The target is the transcription antitermination protein NusB from Gammaproteobacteria: MKSTPSARHRARKLAVQALYQLHFLQASPSQVIKEFLEDNDLKRADVAYFEALVLGVSQQKAALWHTVCELLDREPEQIDPVEKSILLLGAFELSAHMEIPFKVVITESVDLAKIFGATDSYKYVNSILDRLATTFRSIEVGALQVR

The starting design is a 94-residue minibinder: KSPADFTPEEAKREFRRLREEFERANREYNATGGAPEARERLVEAAAQLLVLAQMLADRLHLIRREIMGAIFRGHIPESVLQAAIRRSRERLAQ

The two are predicted to dock like this:
């Protein structure tokens, strides 16, 4: 598979939107994925990665959210739902996609927050995911912290 | 007439009406710092959009996506959105 960074970036942008829709409507992940695949927006996206993200986050949402909530400085109900979707996606990538460097996952998640999130939300996303990386990517993080 | 039976034109017209209400309610909510009356109007406006999005036939899924996009760009708090979801589900159960 010849997935480019640009194609994965587009897949992430679409995945955030699909996860948002799944969070609030009574629909299965398979149905939402099917609806997104019928849209021309996926022509330049890594479709397989999009599907993997939506299914993977959906299957592990409760566990991922629990882990994220341990790091929040506010009540989970106060988190902007856009930021929630971005955090779940980033947490999933950190835990399940070891082939992607943790700094890339964080950079991409921050970019999603800059595109979709409220003013300055990207700083909060960065802080939370940086802390999650110490848990999910401890060996990789340790290697970078050691001079 | 049920949204399940809407033509694309009917769905777009109803969406435009509800989006305008939602955007107005959201501006008031932010301008008042989340005053209870403004919060209630925002919850109601969001719930109406969610009911429409849920009830549209699968063939109109691009319009459903546009409805969800409008809510997405509104950046409403999770507590407001959860209240709107509960309200929408109560109405859909009737």
């Amino acid at each position: 598979m010849k997935s480019t960074p640009s194609a994965r970036h587009r897949a992430r942008k679409l995945a955030v939107q699909a996860l948002y829709q799944l969070h609030f409507l009574q629909a299965s992940p398979s149905q939402v994925i099917k609806e997104f695949l019928e849209d021309n927006d996926l022509k330049r996206a890594d479709v397989a990665y999009f599907e993997a993200l939506v299914l993977g986050v959906s299957q592990q949402k409760a566990a991922l959210w629990h882990t994220v909530c341990e790091l929040l400085d506010r009540e989970p109900e106060q988190i902007d739902p856009v930021e929630k979707s971005i955090l779940l996606l980033g947490a999933f990538e950190l835990s399940a996609h070891m082939e992607i460097p943790f700094k890339v996952v964080i950079t991409e998640s921050v970019d999603l927050a800059k595109i979709f999130g409220a003013t300055d939300s990207y700083k909060y996303v960065n802080s939370i995911l940086d802390r999650l990386a110490t848990t999910f990517r401890s060996i990789e993080v340790g290697a970078l912290q050691v001079r | 007439k049920s949204p399940a039976d809407f033509t694309p034109e009917e769905a777009k017209r109803e969406f435009r009406r509800l989006r305008e209400e939602f955007e107005r309610a959201n501006r008031e909510y932010n301008a008042t710092g989340g005053a209870p009356e403004a919060r209630e109007r925002l919850v109601e406006a969001a719930a109406q959009l969610l009911v429409l999005a849920q009830m549209l036939a699968d063939r109109l899924h691009l319009i459903r996506r546009e409805i969800m996009g409008a809510i997405f760009r509104g950046h409403i708090p999770e507590s407001v959105l959860q209240a709107a979801i509960r309200r929408s589900r109560e109405r859909l159960a009737q």

The site on NusB is mostly helical. Tyr20, Phe24 and Leu25 offer a hydrophobic surface, bordered by the polar Gln21, His23 and Gln26. One flank is acidic, with Glu35, Glu38, Asp39 and Asp41 near Phe36, and the rest of the site takes in the stretch from Pro76 to Lys84 and the residues around Phe116. The binder meets it with helices 2, 3 and 4. Every structure and every effect on binding described here comes from a prediction model, so they are plausible estimates rather than measurements.

The first trial takes the starting design as its parent and puts phenylalanine in place of Ala53 and glutamate in place of Arg65. Ala53, on helix 2, rests against the target's Leu25, while Arg65, on helix 3, lies against the target's Phe36 and forms salt bridges with Asp39 and Asp41. Predicted binding is greatly reduced, and the variant has no reliable placement on NusB. A carboxylate facing aspartates would be repelled, and a ring at position 53 may crowd Leu25, so either mutation could be responsible.

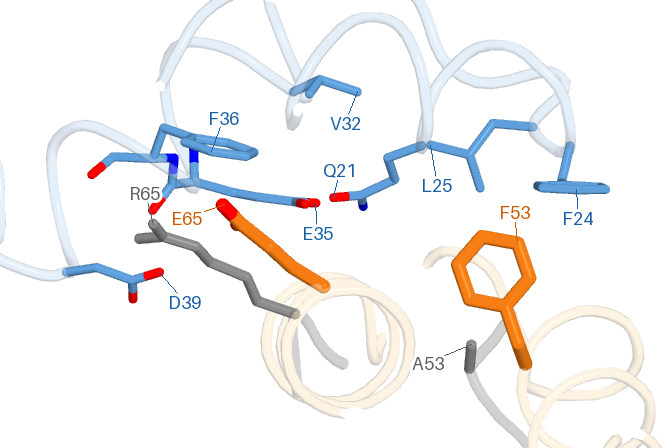
Glutamate in place of Arg65 and phenylalanine in place of Ala53, with old side chains gray, new ones orange, and target residues including Leu25, Phe36 and Asp39 blue. Here and below, any dashes link polar atoms that lie close in one sampled model; the text counts only contacts that most of the models share.

Next come glycine in place of Asp58 and tyrosine in place of Gln82. Asp58 sits in a loop near the like-charged Glu35 of NusB, and Gln82, on helix 4, hydrogen-bonds to the target's His23. The pair comes out behind in the prediction, with its position on the target uncertain. Any relief from charge repulsion is perhaps outweighed by a floppier loop or a disturbed bond to His23.

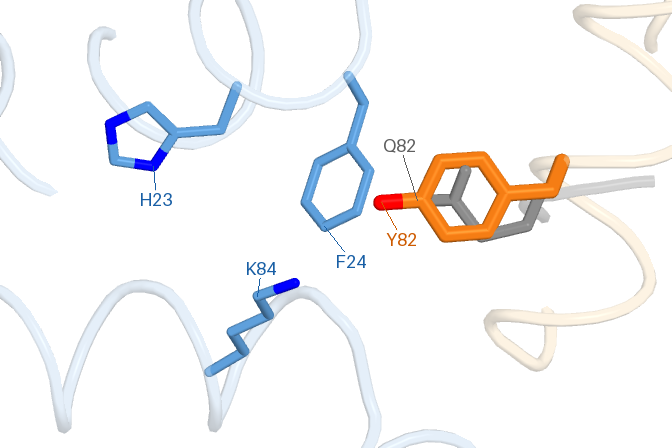
Tyrosine in place of Gln82, beside the target's His23, Phe24 and Lys84.

The third trial has glutamate in place of Phe72, serine in place of Glu78 and methionine in place of Leu81. Phe72, on helix 3, contacts the target's Val16, Tyr20, Val82 and Phe116. On helix 4, Glu78 hydrogen-bonds to NusB's His23, pairs with its Lys84 and touches its Glu77 and Pro81, while Leu81 meets its Phe24 and Pro81. The combination is predicted to be very harmful. No dependable complex emerges, but a charge among nonpolar side chains is probably costly, and serine cannot form the salt bridge.

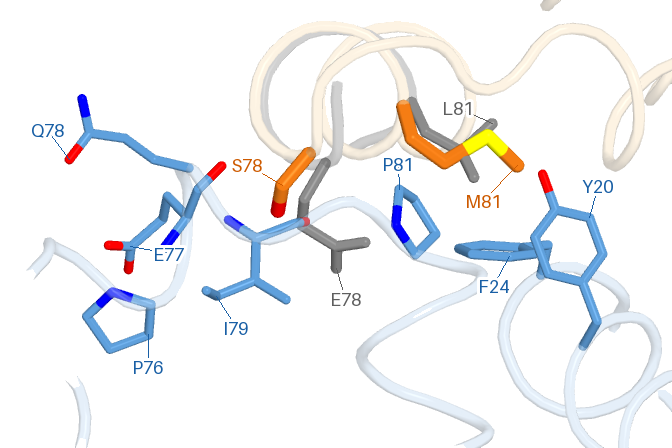
Serine in place of Glu78 and methionine in place of Leu81, overlaid on the parent's pose near the target's Phe24, Glu77 and Pro81.

Glutamate in place of Gln54 is then paired with isoleucine in place of Met68. Gln54, on helix 2, touches the target's Leu25 and Gln26 and hydrogen-bonds to the Gln26 backbone. Met68, on helix 3, lies across the target's Gln21, Phe24 and Leu25. These mutations are predicted to diminish binding, and the new contacts are unclear. Glutamate lacks the amide's hydrogen-bond donor, and a β-branched isoleucine may follow this surface less well than a flexible methionine.

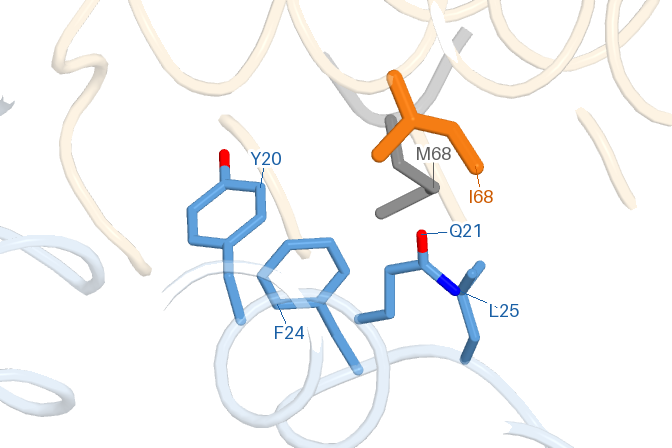
Isoleucine in place of Met68, with the target's Tyr20, Gln21, Phe24 and Leu25.

The fifth trial places threonine at Arg65, leucine at Glu78 and asparagine at Arg89. In the parent, Arg65 and Glu78 pair with opposite charges on NusB, and Arg89, farther along helix 4, leans on the target's Gln26. The variant falls far behind in the prediction and cannot be placed with confidence. The likeliest cost is the loss of charge pairing in separate parts of the site.

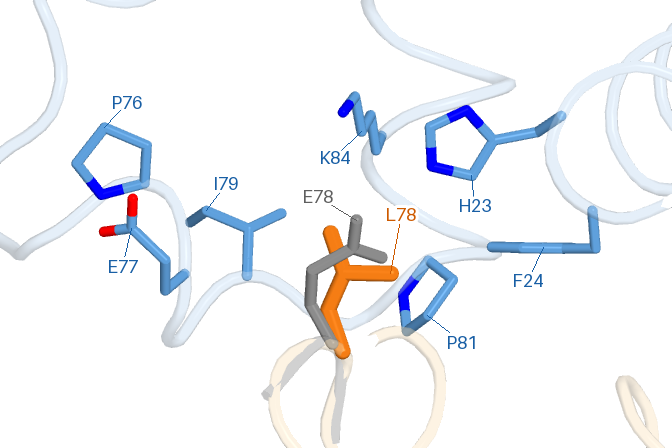
Leucine in place of Glu78, overlaid on the parent's pose by the target's His23, Glu77 and Lys84.

Serine in place of Arg65 and aspartate in place of Glu78 again alter the partners of the target's Asp39, Asp41 and Lys84. Predicted binding is sharply reduced, leaving no trustworthy geometry to inspect. Aspartate keeps the charge but is a methylene shorter and may not reach as well, although losing the arginine could explain the result by itself.

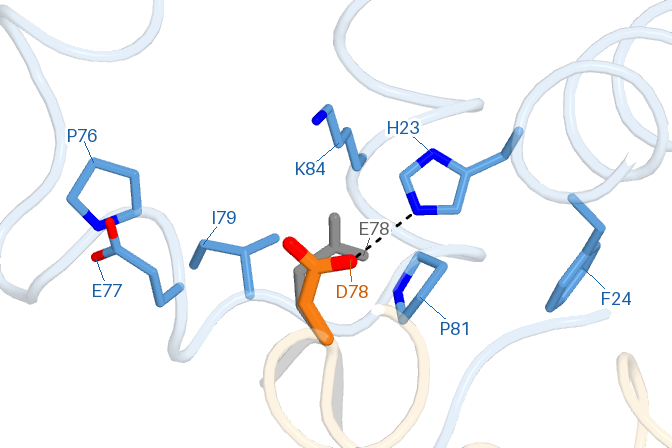
Aspartate in place of Glu78, with the target's His23, Pro81 and Lys84.

The seventh trial puts tryptophan in place of Ala53, next to the target's Leu25, and valine in place of Ile71, which reaches from helix 3 to the target's Tyr20. This is predicted to be severely harmful, and the binding mode is unresolved. As with phenylalanine earlier, there may be too little room for a ring at position 53, though the shorter valine could also loosen the contact with Tyr20.

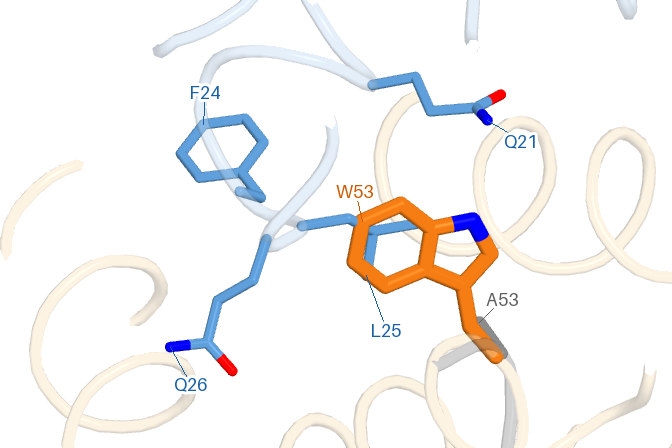
Tryptophan in place of Ala53, overlaid on the parent's pose near the target's Phe24, Leu25 and Gln26.

Lysine in place of Arg65 comes next, with phenylalanine in place of Ile85. The arginine serves the acidic flank, and Ile85, on helix 4, sits against the target's Phe24. The design comes out far behind in the prediction, without a convincing pose. Since lysine keeps the positive charge, the broad guanidinium group may be what suits Asp39 and Asp41. Alternatively, the new ring may crowd Phe24.

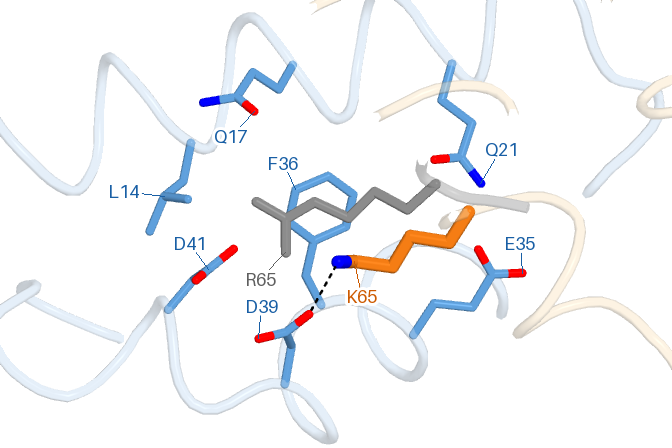
Lysine in place of Arg65, with the target's Glu35, Phe36, Asp39 and Asp41.

In the ninth trial, glycine stands in place of Arg65 and lysine in place of Phe72, changing helix 3 where it meets NusB's aspartates and its nonpolar cluster around Tyr20. The mutations are predicted to diminish binding greatly. The complex is too uncertain to read, but glycine gives up the salt bridges and tends to weaken a helix, and lysine's charge seems ill suited to that cluster.

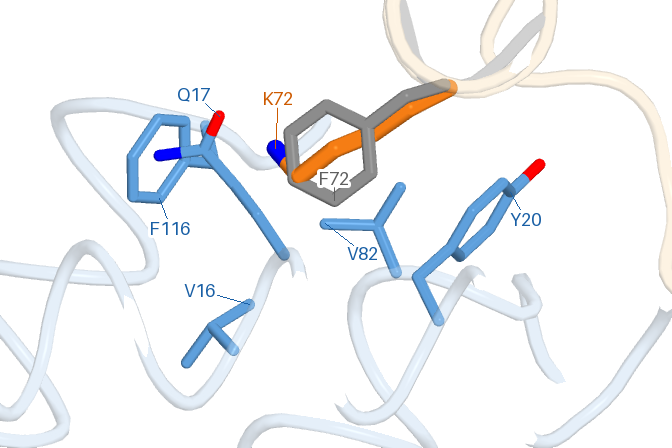
Lysine in place of Phe72, overlaid on the parent's pose among the target's Val16, Tyr20, Val82 and Phe116.

Leucine in place of His61 and isoleucine in place of Leu62 fall near the start of helix 3. His61 touches the target's Glu35 and hydrogen-bonds to Glu38, and Leu62 contacts the target's Asp39. Predicted binding is much reduced, with no settled arrangement of the chains. Leucine offers the carboxylates no polar partner, and β-branching at position 62 might disturb the helix.

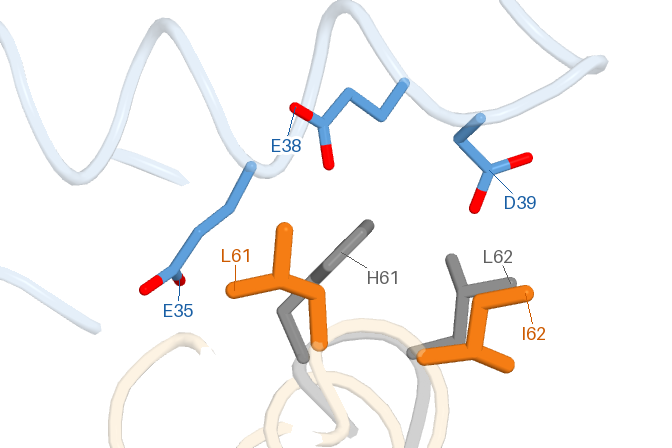
Leucine in place of His61 and isoleucine in place of Leu62, facing the target's Glu35, Glu38 and Asp39.

The eleventh trial has arginine in place of Phe72 and glutamate in place of Arg89, whose original side chains meet the target's Tyr20 cluster and Gln26, respectively. It is predicted to be highly harmful, and the pose is again unreliable. Variants with glutamate, lysine and arginine at position 72 have now all fared poorly, which suggests that neither charge suits it, though each carries other mutations.

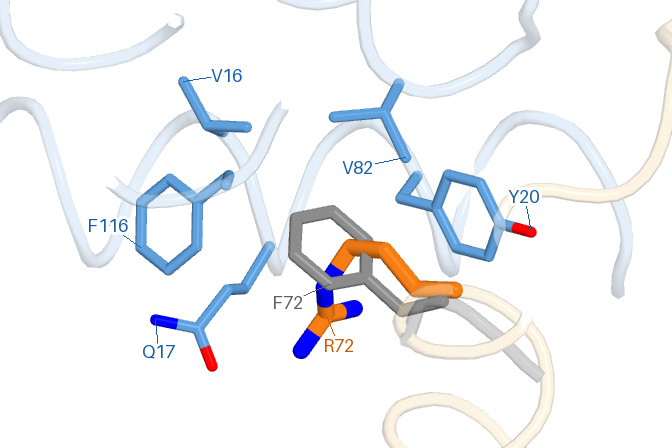
Arginine in place of Phe72, overlaid on the parent's pose with the target's Val16, Tyr20, Val82 and Phe116.

Then come leucine in place of Arg65, arginine in place of Met68 and asparagine in place of Gln82. The original residues engage NusB's aspartates, its Phe24 and Leu25 surface, and its His23. The variant ends up far behind in the prediction and gives no usable contacts, so the starting design remains the parent. A hydrophobic residue now occupies a position that faced acids, and a charged one a position that faced a greasy surface, both probable mismatches.

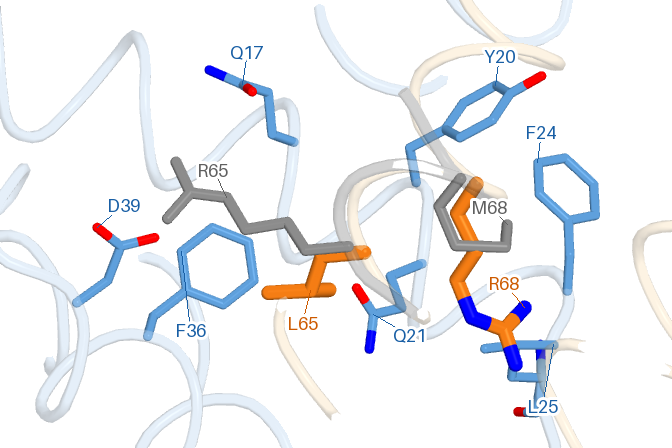
Arginine in place of Met68 and leucine in place of Arg65, overlaid on the parent's pose near the target's Phe24, Leu25, Phe36 and Asp39.

The thirteenth trial puts isoleucine in place of Leu50, alanine in place of Phe72 and glycine in place of Ser79. Leu50, on helix 2, touches the target's Phe24, Phe72 sits in the Tyr20 cluster, and Ser79, on helix 4, shares a backbone hydrogen bond with the target's Glu77. Predicted binding is greatly improved, and all three mutations pass into the new parent.

Ile50 only grazes NusB's Phe24 and Leu25, and Gly79 keeps the backbone bond. Ala72 retains just Tyr20 from the cluster and hydrogen-bonds to it through the backbone. The binder's loop residue His75 now lies against the target's Asp80 and Ala118, and Glu78 adds a backbone bond to the target's Glu77, while the hydrogen bonds from His61 to NusB's Glu38 and from His75 to its Phe116 backbone disappear. A small, uncharged residue at position 72 may let the adjoining loop settle better, but the credit belongs to the set.

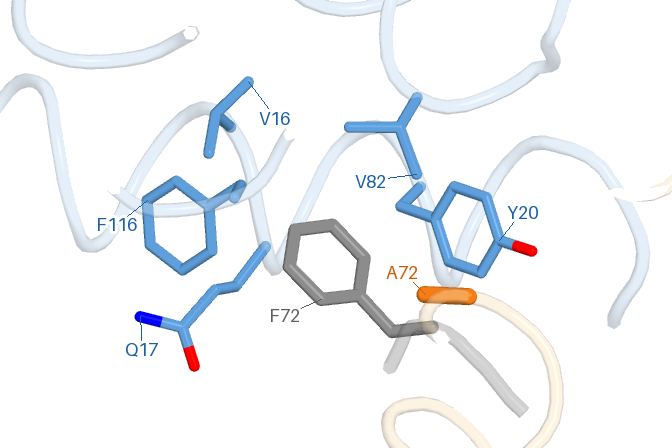
Alanine in place of Phe72, with the target's Val16, Tyr20, Val82 and Phe116.

On this parent, valine goes in place of Ile76 and alanine in place of Leu81. Ile76, in the loop before helix 4, brushes the target's Ile79, Asp80 and Pro81, and Leu81 contacts the target's Phe24 and Pro81. The pair is predicted to boost binding, and both are carried forward. Val76 makes the same light contacts, and Ala81 keeps Phe24 but lets go of Pro81. Elsewhere, the binder's Ala53, Arg64 and Ile85 pick up the target's Leu25, Gln21 and His23, respectively, so the smaller side chains may allow the helices to sit closer.

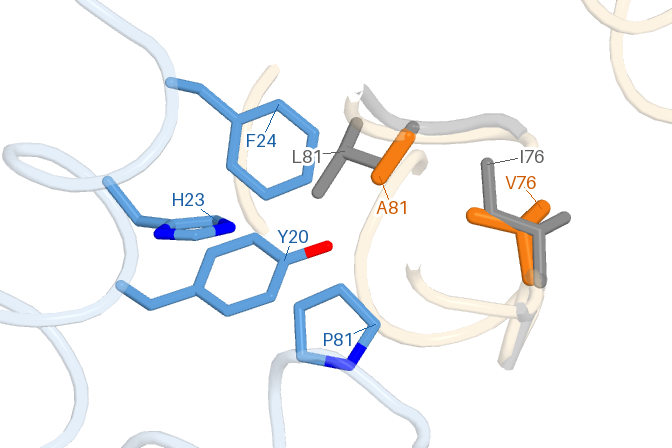
Alanine in place of Leu81 and valine in place of Ile76, near the target's Tyr20, His23, Phe24 and Pro81.

The fifteenth trial has asparagine in place of His75, arginine in place of Gly79 and lysine in place of Arg89. In the current parent, His75 hydrogen-bonds to the target's Asp80 and touches Gly117 and Ala118, and Gly79 bonds to the backbone of the target's Glu77. Arg89 bonds to the backbone of the target's Phe24 and lies along Leu25 and Gln26. Predicted binding is essentially unchanged, and the parent stays. Asn75 keeps the Asp80 bond and the Ala118 contact, Arg79 keeps the backbone bond and also rests on Glu77, and Lys89 retains only Gln26. The preserved hydrogen bonds and the added contact may offset the losses.

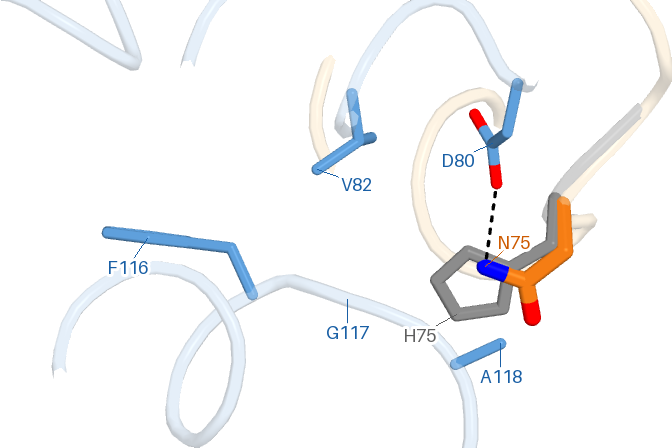
Asparagine in place of His75, with the target's Asp80, Gly117 and Ala118.

The best design carries Ile50, Ala72, Val76, Gly79 and Ala81, and comes out far ahead of the start in the prediction, with a confidently modelled interface: KSPADFTPEEAKREFRRLREEFERANREYNATGGAPEARERLVEAAAQLIVLAQMLADRLHLIRREIMGAIARGHVPEGVAQAAIRRSRERLAQ

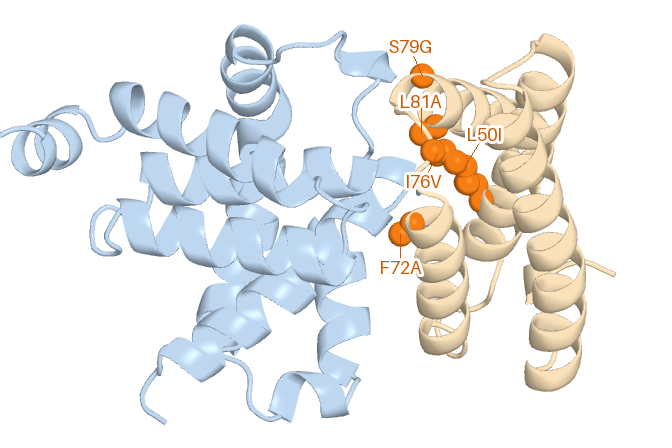
The whole final complex, with NusB pale blue, the binder pale orange, and the side chains that differ from the start as orange spheres.

Because mutations always came in groups, the preferences at single positions are inferences. The predictions favor a binder that covers NusB's Tyr20, Phe24 and Leu25 with nonpolar side chains of modest size: methionine at 68, isoleucine at 50, 71 and 85, and alanine at 53, 72 and 81. On the acidic flank they favor Arg65 against the target's Asp39 and Asp41, with His61 and Arg64 beside its Glu35. Polar residues complete the modelled interface, with Glu78 reaching the target's His23 and Lys84, Gln82 its His23, Gln54 its Gln26 backbone, and histidine or asparagine at 75 its Asp80. Position 79 bonds through its backbone and appears tolerant, and position 89 appears to accept arginine or lysine. The predictions disfavor designs that replace Arg65, even with lysine, shorten or neutralize Glu78, put an aromatic ring at 53, or bring a charge to the hydrophobic surface at 68 or 72.